Fitting a nanobody to a greasy, charge-rimmed patch on a Weissella hydrolase

The chemical problem on this alpha/beta hydrolase from Weissella is that the site mixes two kinds of surface. Aromatic and aliphatic side chains from a helical stretch and the neighbouring strands offer something to bury, but arginine, lysine and several acids lie right beside them. A binder has to cover the nonpolar part without stranding those charges away from water or a partner. Everything said here about binding, structures and outcomes alike, comes from computed models and has not been measured.

The target sequence is: MAVSRLSFYSKTLKMNTSVNIVLPEHPTGSGKTLLLLHGLGEDENAWLNQTRLTDYASETDITIIMPRVDRSYYTSRDGESQYFEYISQELLQRCRAWFHLSDQRSQTFIAGTSMGGFGALKTD

The starting nanobody (VHH) is: QVQLVESGGGLVQAGGSLRLSCAASGSTSRPLFSGWYRQAPGKQRELVAAINIFDRTKYADSVKGRFTLSRDNAKNTVYLQMNSLKPEDTAVYYCNVLAYGEYWGQGTQVTVSS

Modelled complex:
């Protein structure tokens, strides 16, 4: 597997931001994408540094996307709406283009300590 | 709060079998990842077998063909069937679950005598 650590400018957030992406060793065109959110007080490295996720992430054909989410997502309505748009639209679109991921909702899942309005992205 | 209850360890002769169970309580969500780790004396904890939310399984090379991981979602329980056991399989076996966080069982001893 590979771990990519990206920094880029987000038009939705109007700032530079970070995302960690775990890529499968043997990708297929029908692979699953898992959007994995950290909790309040954490950052995009939490799942990689604080859990055994990397042991599990060597499973074939799952791409794991772990974006940085600022405290405003958890603490304000405006922050929640802004990050929902960023994650559900801009981030997924960019990751799908960068890494040739499936654009189907049935192949995209979201999980983590806070899932707010992202339930509509999960088809399982 | 998730609690993990491990069972099924013990003493067995080489070539024998054991079945480990890890029952999760306090969560209604299906885990993202569940697995078994083991740690022999003086060694680091290593992954033995894992199953993801999509029922895809992974095994350490040393146990492929001998160990089978399965899941019963109705009981929130993960099973590790260990066949053709060898003395080098002797270790404390730990259940690990990734859900809304990471959870560990207390460990169950497996001892394989020659």
């Amino acid at each position: 597997m590979a771990v990519s650590r990206l920094s880029f400018y987000s038009k939705t957030l109007k700032m530079n931001t970070s995302v960690n992406i775990v890529l499968p060793e043997h990708p297929t065109g029908s692979g699953k994408t898992l959007l994995l959110l950290h909790g309040l007080g954490e950052d995009e490295n939490a799942w990689l540094n604080q859990t055994r996720l990397t042991d599990y992430a060597s499973e074939t054909d799952i791409t794991i996307i772990m974006p940085r989410v600022d405290r405003s997502y958890y603490t304000s309505r405006d922050g929640e709406s802004q990050y929902f748009e960023y994650i559900s639209q801009e981030l997924l679109q960019r990751c799908r283009a960068w890494f040739h991921l499936s654009d189907q909702r049935s192949q995209t899942f979201i999980a983590g300590t806070s899932m707010g309005g992202f339930g509509a992205l999960k088809t399982d | 709060q998730v609690q993990l209850v491990e069972s099924g360890g013990g003493l067995v002769q080489a070539g024998g079998s054991l079945r480990l169970s890890c029952a999760a309580s306090g969560s209604t969500s299906r885990p993202l990842f569940s697995g078994w780790y083991r740690q022999a004396p003086g060694k680091q904890r290593e992954l033995v077998a894992a199953i993801n939310i999509f029922d895809r399984t992974k095994y350490a090379d040393s146990v492929k063909g001998r160990f089978t991981l399965s899941r019963d979602n109705a009981k929130n329980t993960v099973y590790l069937q260990m066949n053709s056991l060898k003395p080098e399989d002797t270790a404390v076996y730990y259940c690990n679950v990734l859900a809304y966080g990471e959870y560990w069982g207390q460990g169950t001893q497996v001892t394989v005598s020659s």

Residues are numbered sequentially along each chain, so these are not standard antibody numbers. In the starting model, the binder's F33, A50, N96 and L98 gather around target Y56, with F33 and L98 also reaching target L53. Binder L32 and F54 lie against the strands, while framework residues Y37, L47 and W104 meet target R52 and D55. Each step mutates the parent, meaning the best design up to that point, and is compared with it.

The first step, Y100F in CDR3, is predicted to impair binding. The parent's tyrosine rests against target G112, whereas the phenylalanine variant cannot be placed on the target with confidence. Only a hydroxyl has been removed, and it has no evident hydrogen bond to the target, so the contacts leave this result unexplained. The parent stays.

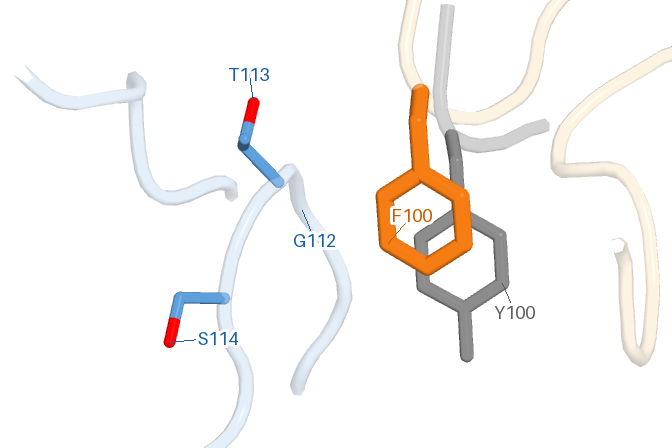
Y100F near target G112, T113 and S114, with the old side chain gray, the new one orange and the target's residues blue. These views use one predicted model apiece and draw its polar contacts as dashes; the text goes by what most predictions agree on, which may be fewer bonds.

Y100D, at the same position, is also predicted to weaken binding. The ring that lay on target G112 gives way to a short, charged side chain, and the model no longer settles on a binding mode. A carboxylate is costly to pull out of water without a partner, which may count against it here, though that cannot account for the phenylalanine result. The mutation is dropped.

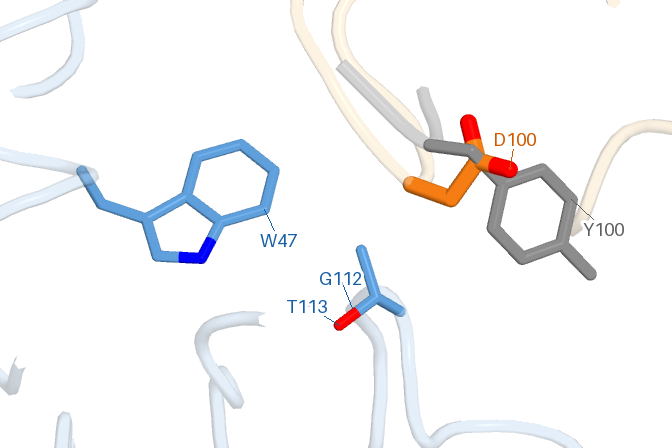
Y100D with target W47, G112 and T113.

Next door, G101M is predicted to impair binding. Binder G101 only grazes target W47, and one might expect a methionine to reach that indole, but no reliable complex emerges. Glycine allows backbone angles that other residues find difficult, so the loop may need its flexibility or simply lack room. G101 is retained.

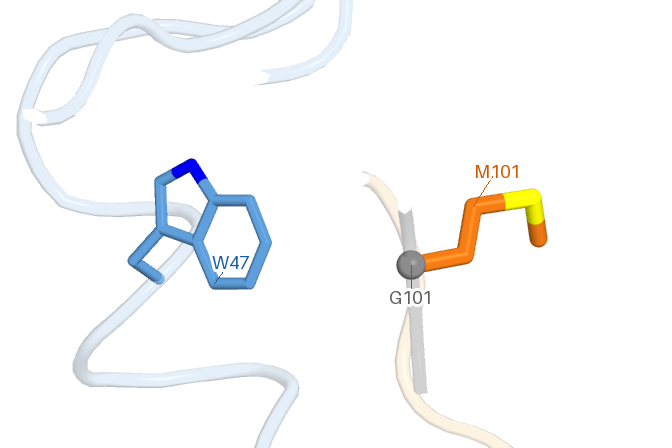
G101M beside target W47, with the variant laid onto the parent's pose.

For the pair S34P/L98V, the prediction is weaker binding. Binder S34 in CDR1 hardly meets target Y56, while L98 in CDR3 sits against both L53 and Y56 of the target helix. With both mutated, the placement becomes uncertain. Proline removes a backbone NH and valine shortens a nonpolar contact, and this step cannot tell those costs apart. Neither is kept.

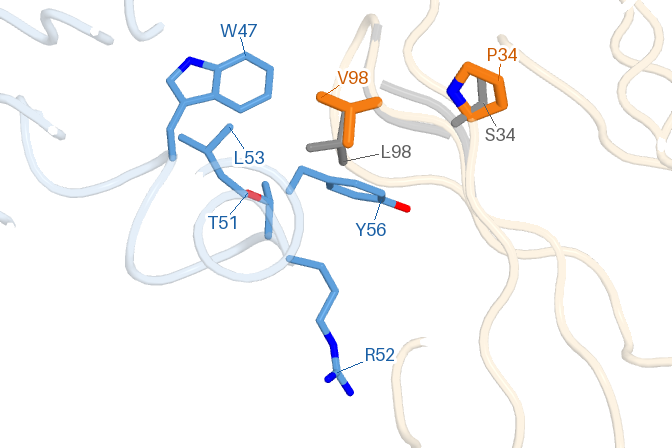
S34P/L98V laid onto the parent's pose, with target W47, T51, R52, L53 and Y56.

In CDR2, N52Y is predicted to weaken binding. The binder's asparagine lies against target I62 in the loop after the helix, and the tyrosine variant has no dependable docking position. An aromatic ring is normally a reasonable neighbour for isoleucine, so the likelier difficulty is its bulk. The parent is still the starting design.

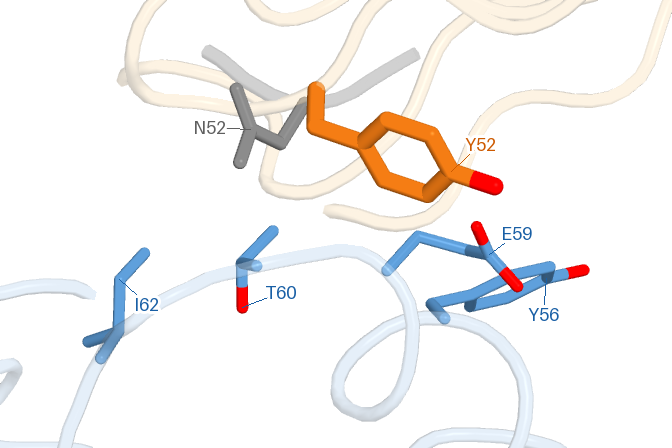
N52Y among target Y56, E59, T60 and I62.

N96Y/L98D is predicted to impair binding. In the parent, binder N96 both hydrogen bonds to and leans on target Y56, and L98 covers target L53 and Y56. The double mutant yields no convincing arrangement. It replaces a compact amide with a large ring and puts a charge where a leucine meets nonpolar surface, and either could be enough. Both mutations are discarded.

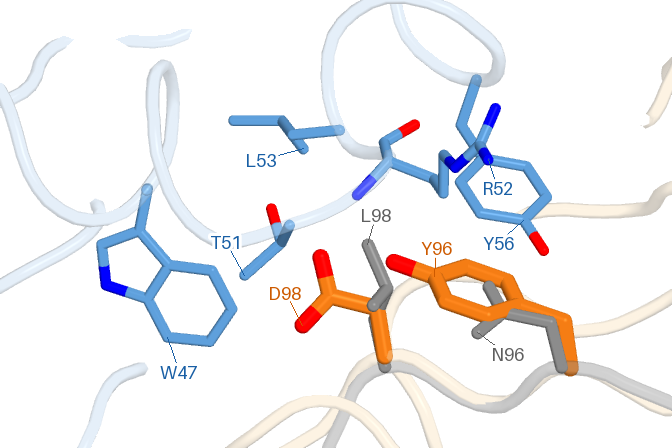
N96Y/L98D laid onto the parent's pose, with target W47, T51, R52, L53 and Y56.

The conservative CDR2 mutation R56K is predicted to improve binding. Neither the arginine nor the lysine at binder position 56 makes a lasting contact with the target, and the positive charge is preserved. An indirect effect on the loop is possible, but the contacts offer no explanation. The R56K design becomes the parent.

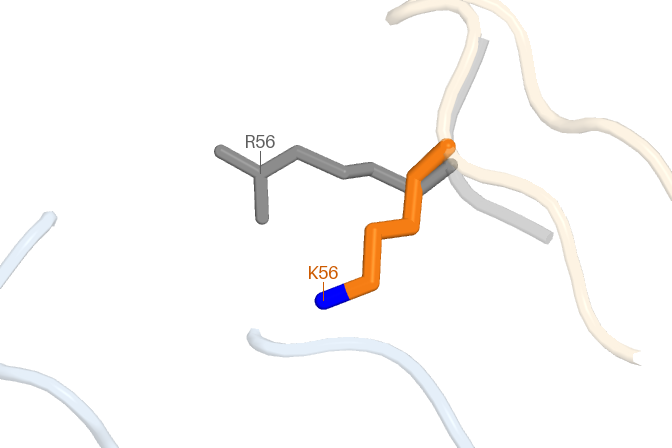
R56K, with no target residue close enough to be drawn.

The charge reversal E102K is predicted to weaken binding sharply. Binder E102 in CDR3 lies against target T51 and hydrogen bonds to the backbone of target R52. With lysine, the model loses any well-defined complex. A carboxylate can accept a hydrogen bond from a backbone NH, which lysine's ammonium cannot, and the new positive charge would also sit near an arginine. Both are plausible reasons for the size of the loss, and E102 stays.

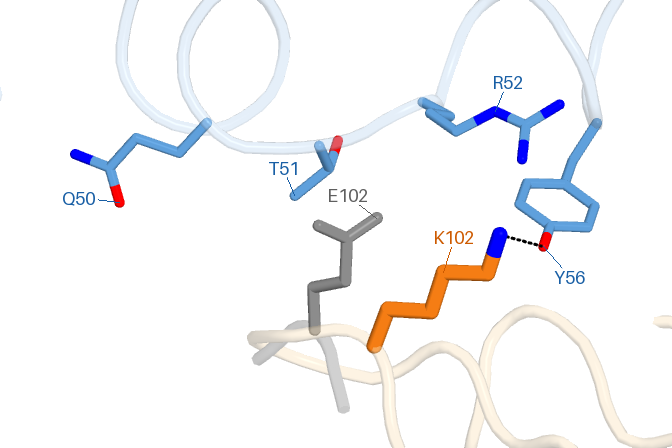
E102K with target Q50, T51, R52 and Y56.

With N52D, binding is predicted to strengthen greatly. In the current parent, binder N52 only brushes target T60 and I62, whereas the aspartate settles against I62. The rest of the interface shifts too. Binder F33 picks up target L34, the backbone of binder G35 hydrogen bonds to target Y56, and binder L47 also comes to rest on Y56. In exchange, binder L32 leaves target L34, and binder K58 gives up its hydrogen bonds to target S58 and the backbone of D55.

Aspartate is about the size of asparagine, so this fits the idea that the position wants something small. Its charge has no obvious partner on the target, and the gain may come from the closer seating around Y56. N52D joins R56K in the parent.

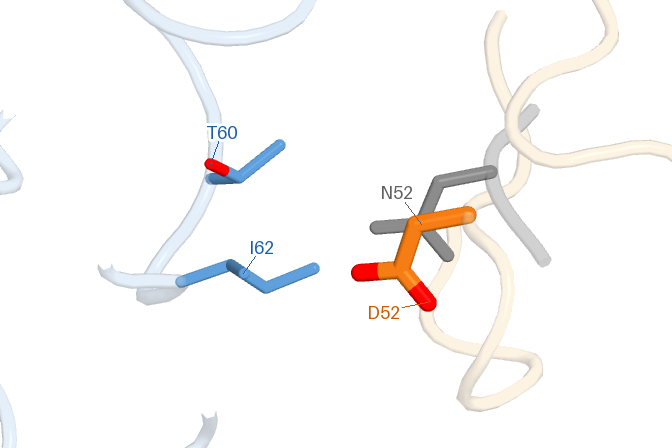
N52D with target T60 and I62.

L98V, now on its own, is predicted to impair binding severely. The leucine spans target L53 and Y56, and with valine the binder finds no trustworthy position. Valine is still nonpolar, but it is a carbon shorter and branches next to the backbone, so it probably cannot fill the same space. The leucine remains.

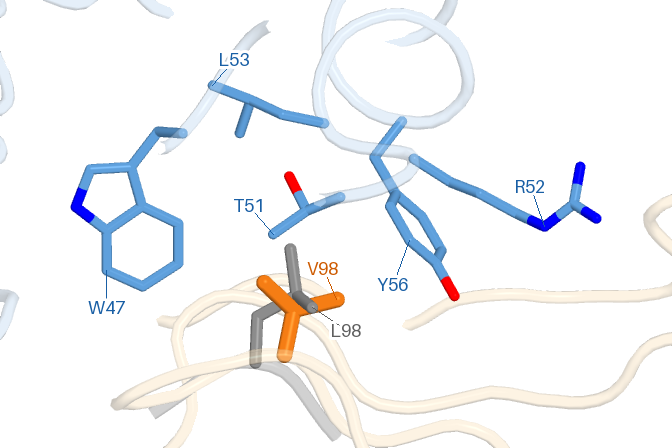
L98V with target W47, T51, R52, L53 and Y56.

Binding is also predicted to weaken with L98I, though less drastically. The isoleucine keeps target L53 and Y56 and adds W47, while binder L32 regains target L34 and binder F33 reaches target I64. A wider set of contacts therefore need not mean a better design. Isoleucine has leucine's volume but valine's early branch, which suggests that size preserves the binding mode while shape decides the quality of the fit. The parent is unchanged.

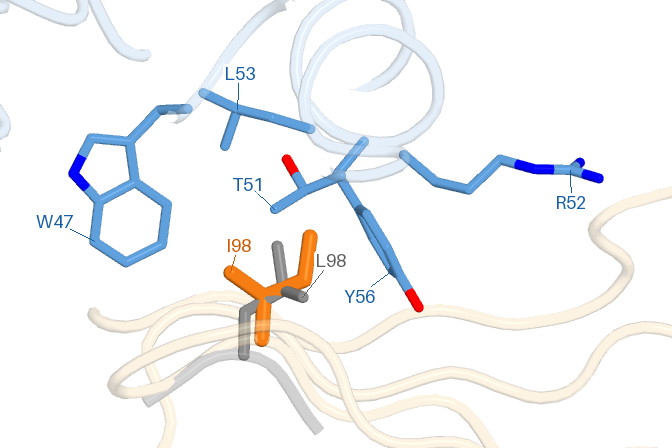
L98I with target W47, T51, R52, L53 and Y56.

F54W/L98P is predicted to weaken binding by a wide margin. Binder F54 in CDR2 normally nestles among target K32, I62 and Q107, and L98 holds its place on the helix, but the double mutant has no clear way of docking. Given the other mutations at 98, proline is a likely culprit. The tryptophan is not tested alone, so its effect is unknown, and neither mutation is carried forward.

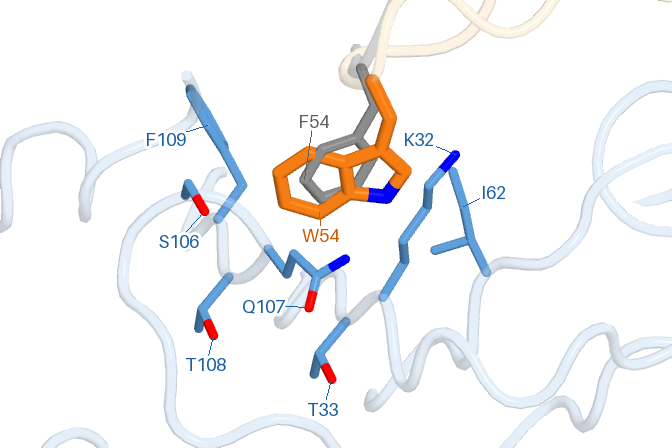
F54W laid onto the parent's pose, with target K32, T33, I62, S106, Q107, T108 and F109.

The combination K58R/N96P is predicted to impair binding. Arginine at binder position 58 lies against target E59 just as lysine does. Proline at 96, however, loses the asparagine's hydrogen bond to target Y56 and scarcely reaches the ring. Binder E102 now hydrogen bonds to Y56, binder F33 trades target L34 and I62 for A57, and binder L32 moves from target A111 to L34. The lost N96 interaction is the more obvious suspect, although the two mutations are not separated. The pair is rejected.

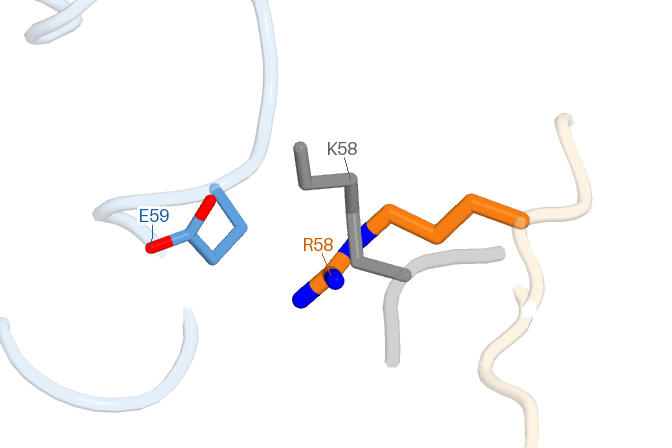
K58R beside target E59.

For L98T, a large loss of binding is predicted. The leucine's contact with target L53 and Y56 gives way to a model with no firm placement. Threonine has valine's short, branched shape with a hydroxyl in place of a methyl, so it presumably underfills the space and adds polarity against a nonpolar surface. L98 is kept again.

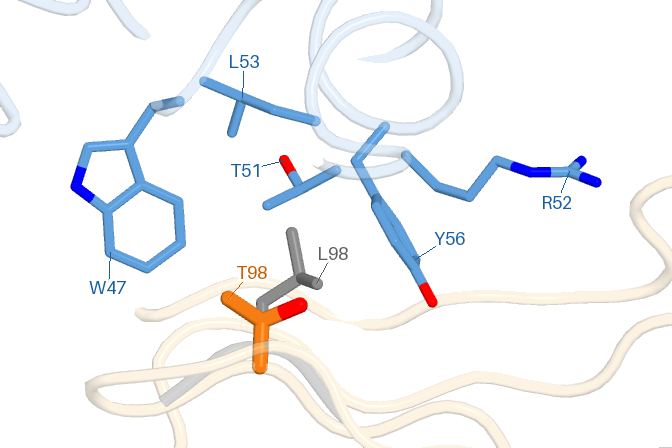
L98T laid onto the parent's pose, with target W47, T51, R52, L53 and Y56.

I53M/E102K is predicted to impair binding heavily. In the parent, binder I53 touches target F109, and E102 lies along target T51 and R52 with its hydrogen bond to the R52 backbone. The variant's position is left unresolved. E102K was already very damaging alone, so it could account for this outcome, and little can be learned about the methionine. Both are left out.

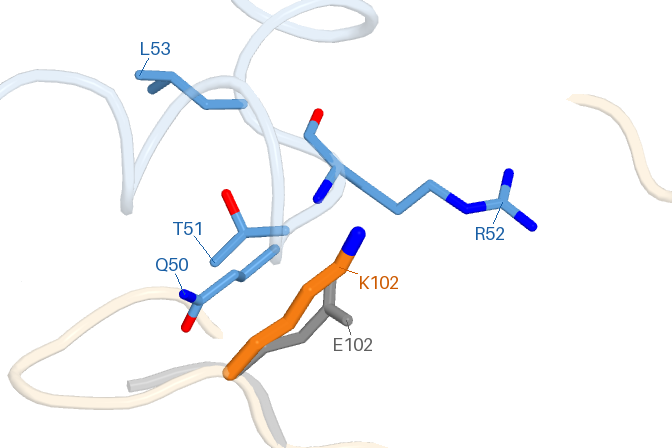
E102K laid onto the parent's pose, with target Q50, T51, R52 and L53.

L32I/Y100G is predicted to strengthen binding. Isoleucine at binder position 32 keeps the leucine's contact with target A111 and adds target W47. Binder Y100 by now only skims target W47, G112 and T113, and the glycine does the same. Elsewhere, binder R30 comes to lie on target F109, and binder F33 exchanges target L34 for I64. The isoleucine may fit the nonpolar patch better, or shedding a little-used ring may let the loops settle, but neither mutation can be credited alone. Both are kept.

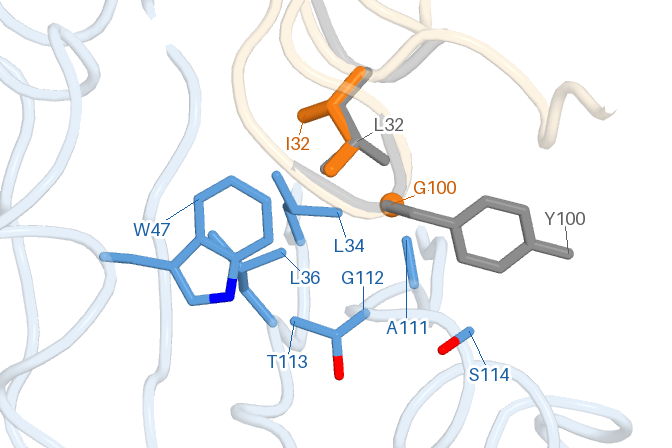
L32I/Y100G with target L34, L36, W47, A111, G112, T113 and S114.

That design, L32I/N52D/R56K/Y100G, is the best overall. It has a confidently modelled interface and is predicted to bind far better than the start.

Its sequence is: QVQLVESGGGLVQAGGSLRLSCAASGSTSRPIFSGWYRQAPGKQRELVAAIDIFDKTKYADSVKGRFTLSRDNAKNTVYLQMNSLKPEDTAVYYCNVLAGGEYWGQGTQVTVSS

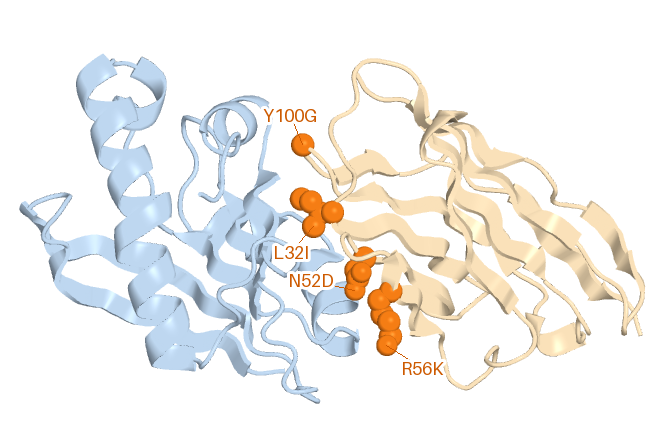
The whole final complex, with the target pale blue, the binder pale orange and the side chains that differ from the start as orange spheres.

What the predictions favor on this target is a close fit around its Y56 and L53. On the binder, that means leucine at 98, where shorter or beta-branched replacements all fare worse, together with the ring of F33 and hydrogen bonds to Y56 from N96 and the G35 backbone. They also favor glutamate at 102, against target T51 and the R52 backbone. Framework Y37, L47 and W104 cover the charged R52 and D55 side of the helix, although they are never varied.

Toward the strands, the preferred design uses nonpolar side chains, with binder I32 on target W47 and A111, and I53 and F54 on target F109. Binder position 52 does best with a small aspartate against target I62, even though it ends up near the like charge of target D61. Lysine at 56 is favored for no visible reason, and glycine at 100 is supported only alongside I32. The models argue against a positive charge at 102, a bulky ring at 52, methionine in place of G101, and phenylalanine or aspartate at 100. Prolines and replacements of N96 also fare poorly, though they are only ever tried in pairs with other mutations.